# Editing a minibinder against a family 19 glycoside hydrolase

The target is a glycoside hydrolase of family 19 from Burkholderiales, possibly one domain of the protein.

Target sequence: MGFALTLDHLLASGVPPTLAKRMVDPLRAACALHAIDTKGRLAAFLGQAIVESSGFVRLDEVLTYSSAQRILDLFPSRVKTLAQAQSLVRKPVAFANCVYAGKNGNGDEASGDGYRFHGRGIFQLTGRAWYERAGRELGRPYLEQPDLLLQPSDACLSAAWYWKVCGCNELADARQLDAITKAINGPAMDQAARRRTEANEMLAILNTTTDTA

Starting minibinder: MLLRERFAGEFPDERLQRAEIEAVERARAAIRAEDTGGLSVEERIERFDEIFAREFERAIRELR

Modelled complex:
């Protein structure tokens, strides 16, 4: 049998207790399903998951922006002028349909796909094509019910699935933490040093606690 | 964890969520810095909640 996460591991890492209790069983089940079942694989996976979700506090993408300048700064490929950005302030549906039009298999702005398939879950699954693929491969109705990805079970299931699709088990076995960050977060590699620290500290926790459930 | 709801409406949601996340991160750092190996599950929970409440209250004061 493979190595399995426990509640005590999450609590020792400082995950908020209410979230640790809510997430430990779904995390364990999803990790077992995708062979995230060694200390090295699990530590690297949790290092990414914790940073991506802010300790599992955030599973739903923030789509409400109060500053036009911030929208312009963050989405320059889709929002070209301050006037355009102002039209999206505090309008999450219009914002998401604008900035995610045509991305990851979405239709155009008028389709509504940008908002319907916005980032959800631990690894922020985004776009119609990814929702469709995850749903098909996991046997879950994500296209019809995109909000399922906000539930603990599907958030964990889709994260472990995406991790496996990106080949991250093999990268973890080779101790390629930055390659994992690039695969999960993309070329930007946001917070790469922090993800390394989280993975290494989680590994230390897994090595110093008993493996009893 | 529901402390953010106590201040709903007083601050923009984005600012309040950022404050909550910062407080979570500070509480996580404090827990990581302490030797909690001898604590029960209940004691770890109580310790986190104590630190988080302090850090979130601090973060809220900084918003005002």
């Amino acid at each position: 049998m493979g190595f399995a996460l426990t509640l005590d591991h999450l609590l020792a890492s400082g995950v908020p207790p209410t979230l640790a209790k809510r997430m430990v069983d779904p995390l364990r089940a999803a990790c077992a399903l995708h062979a995230i079942d060694t200390k090295g694989r699990l530590a690297a996976f949790l290092g990414q998951a914790i940073v991506e979700s802010s300790g599992f506090v955030r599973l739903d993408e923030v789509l409400t922006y109060s500053s036009a300048q911030r929208i312009l700064d963050l989405f320059p490929s889709r929002v070209k002028t301050l006037a355009q950005a102002q039209s999206l302030v505090r309008k999450p549906v219009a914002f998401a349909n604008c900035v995610y039009a045509g991305k990851n298999g979405n239709g155009d702005e008028a389709s509504g796909d940008g908002y319907r398939f916005h980032g959800r879950g631990i690894f922020q699954l985004t776009g119609r094509a990814w929702y469709e693929r995850a749903g098909r491969e996991l046997g879950r109705p994500y296209l019809e019910q995109p909000d399922l990805l906000l539930q603990p079970s599907d958030a964990c299931l889709s994260a472990a699935w995406y991790w496996k699709v990106c080949g991250c088990n093999e990268l973890a076995d080779a101790r390629q933490l930055d390659a994992i960050t690039k695969a999960i977060n993309g070329p930007a590699m946001d917070q790469a040093a922090r993800r390394r620290t989280e993975a290494n500290e989680m590994l230390a926790i897994l090595n110093t606690t008993t493996d009893t459930a | 964890m529901l402390l953010r709801e106590r201040f709903a409406g007083e601050f923009p949601d984005e600012r309040l969520q950022r404050a909550e996340i910062e407080a979570v991160e500070r509480a996580r750092a404090a827990i990581r810095a302490e030797d909690t190996g001898g604590l029960s599950v209940e004691e770890r929970i109580e310790r986190f909640d104590e630190i988080f409440a302090r850090e979130f209250e601090r973060a809220i004061r900084e918003l005002r």

All structures and binding outcomes here are computed predictions, not assay measurements.

## Mid helix 2 and the flanking contacts

The first candidate carries R28→K in binder helix 2. The arginine hydrogen-bonds to the backbone of target S13, rests against G14 and forms a salt bridge with E198, near the like-charged R194. The predicted effect on binding is negative, and the lysine variant cannot be placed reliably. Lysine may keep the repulsion from target R194 while offering less hydrogen bonding in return.

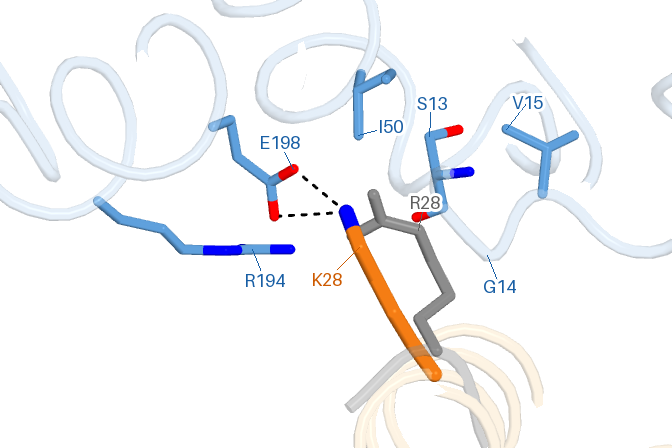
R28→K near target S13, G14, R194 and E198, with the old side chain gray, the new one orange and target residues blue. Throughout, dashed lines are the polar contacts of just the one model drawn; the text goes by what most predictions agree on, which may be fewer bonds.

Next, E14→A in helix 2 comes with F48→Y in helix 3. Binder E14 only grazes target T64, Y65, S66 and R70, while F48 lies against target P16 and P17. This binder is predicted to stick about as well as the baseline, which stays. The alanine meets target T64, and the tyrosine keeps P17 but leaves P16. Both edits may be tolerated, or their effects may cancel.

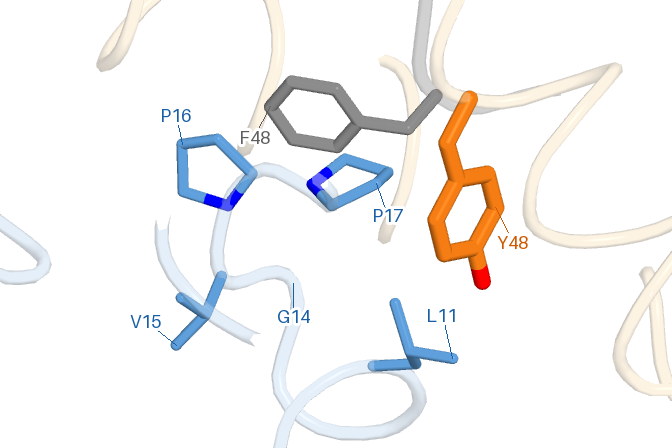
F48→Y near target L11, P16 and P17.

R28→F replaces the arginine that spans target S13, G14 and E198 with an aromatic ring. The predicted effect is strongly unfavorable, and no dependable binding mode emerges. A rigid, bulky ring probably fits poorly between the target's G14 loop and its charged helix.

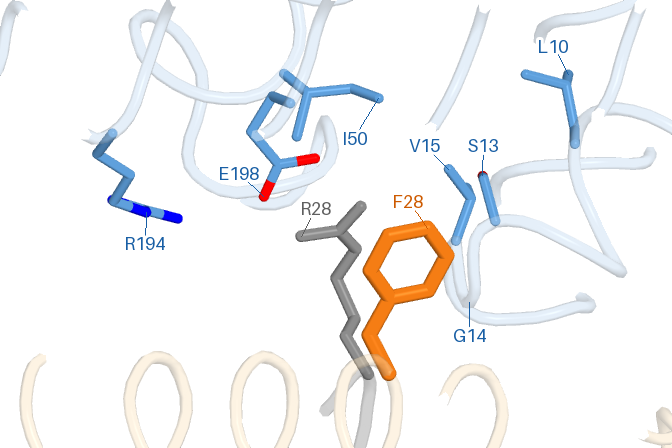
R28→F laid onto the earlier pose, near target S13, G14, I50, R194 and E198.

M1→H and D49→L come together. The binder's N-terminal methionine touches target P16, and D49 in helix 3 brushes target P17. The computed effect on binding is strongly negative. The binder's position becomes uncertain, so the contacts cannot show which edit is responsible.

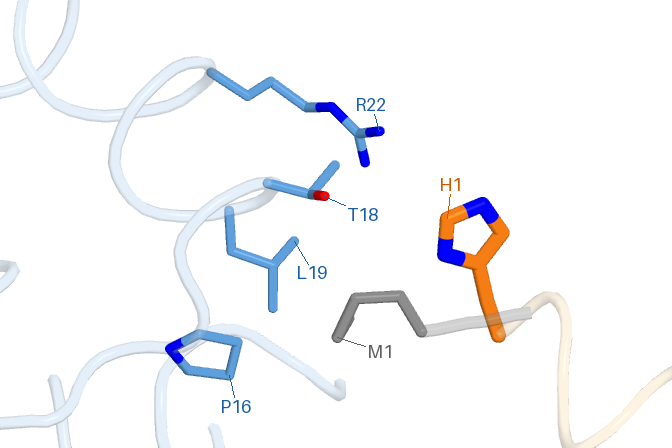
M1→H laid onto the earlier pose, near target P16, T18, L19 and R22.

## Helices 3 and 1

F52→P alters a helix 3 residue that has no consistent contact with the target. The binder bearing it is predicted to stick better and becomes the baseline. The proline sits against target P16. Binder L2 gains target R22, and binder Q17 reaches target V62 and the D60 backbone, while binder I21 and I45 lose target S54 and P17, respectively. Proline often bends a helix, so it may reseat the binder as well as add a nonpolar contact.

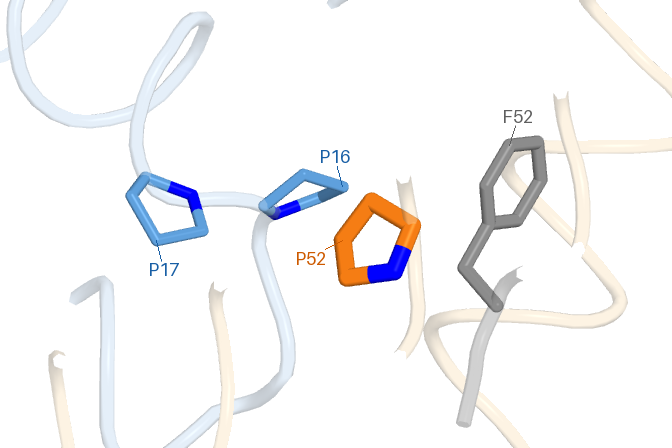
F52→P beside target P16 and P17.

F48→H changes a ring that now only skims target L11 and P17. The edit is predicted to be unfavorable. Histidine settles against both residues, but binder Q17 and R18 lose target V62. That distant loss may outweigh the local gain.

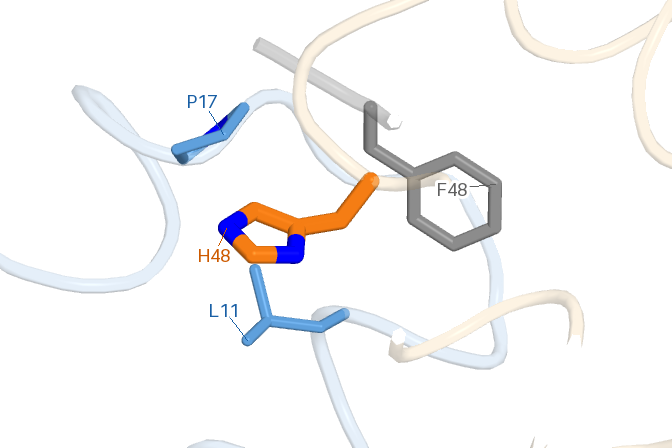
F48→H beside target L11 and P17.

E5→D shortens a helix 1 side chain that forms a salt bridge with target R22. The modelled effect on binding is negative. Aspartate makes no lasting contact, and binder L2 loses target L19 and R22. Helix 2 contacts also rearrange, bringing binder R18 near the like-charged target R70. Glutamate's extra methylene seems necessary to reach the arginine.

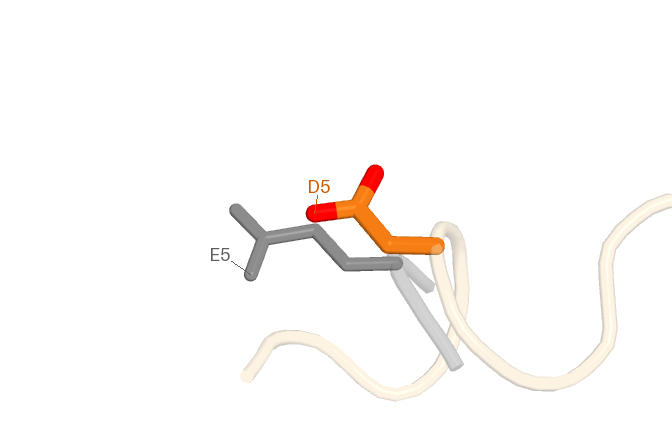
E5→D, with the old binder laid onto the new pose and no target residue close enough to draw.

## The ends of helix 2 and the face of helix 3

D13→E lengthens a residue at the start of helix 2 that has no stable target contact. This binder is predicted to stick far better and becomes the baseline. The glutamate also stays clear of the target. Binder R44 takes over the salt bridge to target E201 from binder R32, which moves against target R194. The gain is presumably indirect, and the contacts do not explain its size.

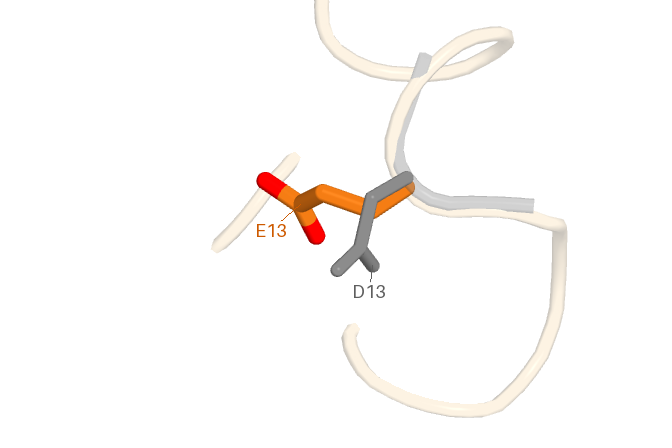
D13→E, with no target residue close enough to draw.

The next candidate combines F48→H and D49→R. Binder F48 now lies on target A12 and S13, and D49 has no regular partner. The pair is predicted to be favorable, and both edits enter the baseline. Histidine lightly touches target A12 and G14, while the arginine makes no persistent contact. Binder R32 leaves target R194 for E201 and the S13 backbone, which may relieve repulsion. Histidine alone fared worse earlier, but the baseline has since changed, so neither edit can take the credit.

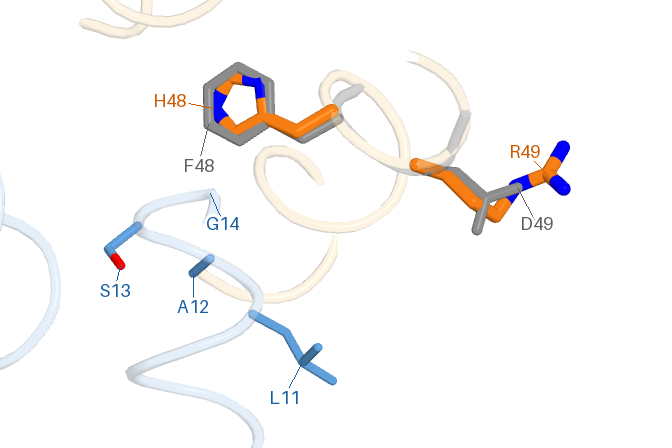
F48→H and D49→R near target L11, A12, S13 and G14.

V41→P changes the start of helix 3, where valine leans on target D8. The predicted effect on binding is strongly negative. Proline meets target T208 instead, binder R32 loses target S13 and E201, and binder R44 loses its E201 salt bridge. This end of the binder probably shifts away from its polar partners.

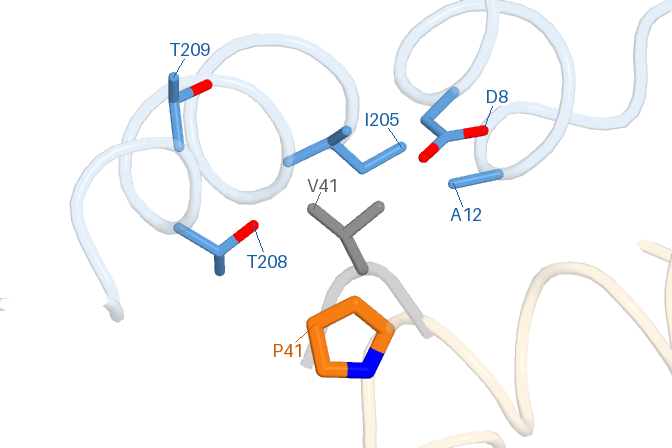
V41→P near target D8, A12, I205 and T208.

## The helix 2 face, from target V57 to G14

E20→K reverses the charge of a helix 2 residue that rests on target V57. The binder bearing it is expected to stick far worse and has no well-defined placement. A positive charge may be unwelcome near target R58, though the contacts do not establish this.

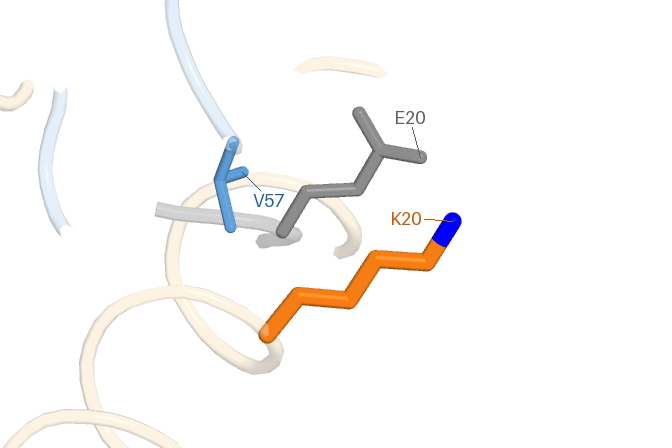
E20→K beside target V57.

R28→N shortens the arginine, which now touches target I50, bonds to the S13 backbone and pairs with E198, still close to R194. The predicted effect is about neutral, and the baseline stays. Asparagine hydrogen-bonds to target R194 and E198, and binder V24 gains target P16. These bonds and the removal of repulsion plausibly offset the lost salt bridge.

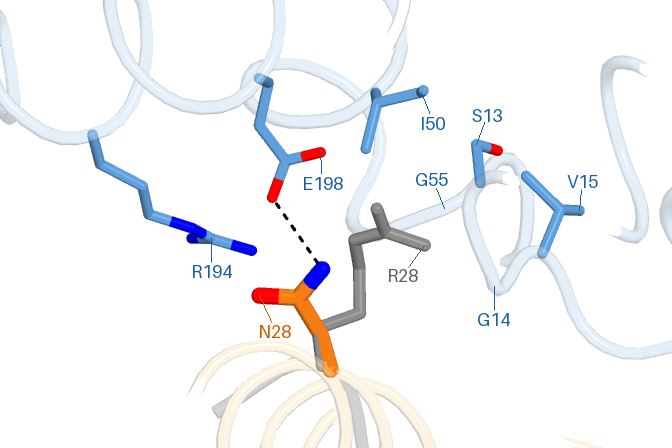
R28→N near target S13, G14, R194 and E198.

R28→L makes the same position nonpolar, giving up the arginine's bonds to target S13 and E198. The predicted effect on binding is positive, and the edit joins the baseline. Leucine nestles against target G14. Binder V24 and P52 gain target P16 and P17, respectively, while binder M1 loses a backbone hydrogen bond to target T18. A moderate, uncharged side chain seems to fit here, avoiding lysine's charge and phenylalanine's bulk, though those were tried on the starting design.

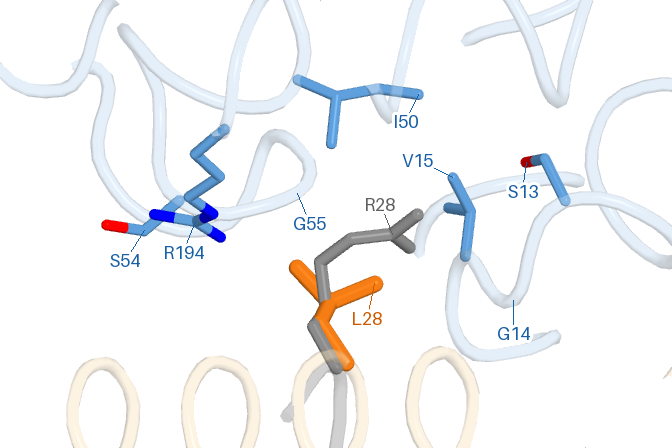
R28→L near target S13, G14, I50 and R194.

E20→Y is paired with I21→V. Both original residues contact target V57, and the isoleucine also contacts R58. This binder is predicted to stick far worse than the baseline. The new side chains keep those partners, but binder Q17 trades the backbone of target D60 for that of V57, and both Q17 and R18 lose target V62. The helix may shift along this loop, though the edits cannot be separated.

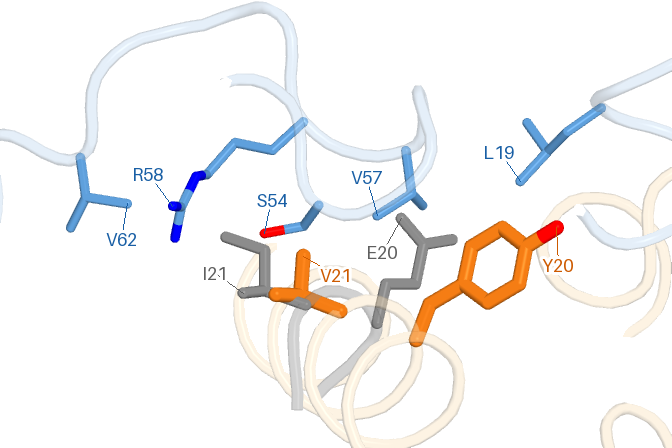
E20→Y and I21→V near target S54, V57, R58 and V62.

I21→P puts proline within helix 2, where isoleucine covers target V57 and R58. The predicted effect is strongly unfavorable, with no trustworthy arrangement of the complex. Proline lacks a backbone amide hydrogen and probably distorts the main binding helix.

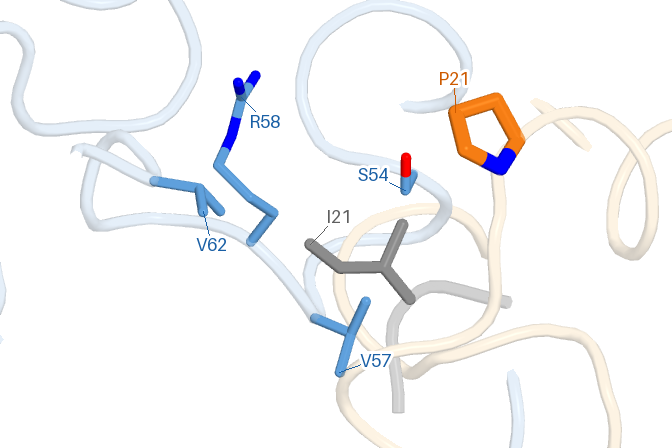
I21→P laid onto the earlier pose, near target S54, V57, R58 and V62.

## What the target wants

The best design carries D13→E, R28→L, F48→H, D49→R and F52→P. It is predicted to bind far better than the start, with a confidently modelled interface.

Final minibinder: MLLRERFAGEFPEERLQRAEIEAVERALAAIRAEDTGGLSVEERIERHREIPAREFERAIRELR

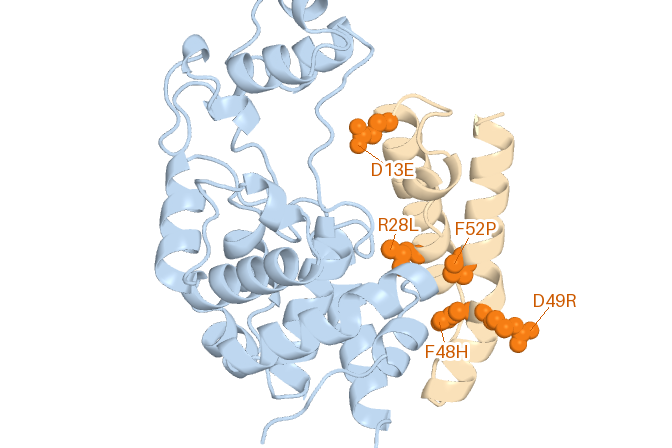
The whole final complex, with the target pale blue, the binder pale orange and side chains that differ from the start as orange spheres.

The predictions favor compact nonpolar side chains along the target's G14–P17 stretch: binder L28 and I31 on G14, V24 on P16, and P52 on both prolines. Next to them, binder V41, I45 and H48 cover target D8, L11 and A12. On the other side, binder E20 and I21 rest on target V57, while binder Q17 and R18 flank target V62 and hydrogen-bond to the nearby backbone.

Long charged side chains complete the modelled interface. Binder E5 and E25 pair with target R22 and R194, and binder R32 and R44 with target E198 and E201. Binder E13 is also favored, despite making no steady contact.

The predictions argue against lysine or phenylalanine at binder position 28, a shorter acid at 5, lysine at 20, and proline at 21 or 41. They also disfavor the pairs M1→H with D49→L and E20→Y with I21→V. Losing target V62 or E201 often accompanies weaker predicted binding, even when the edited residue keeps a contact of its own.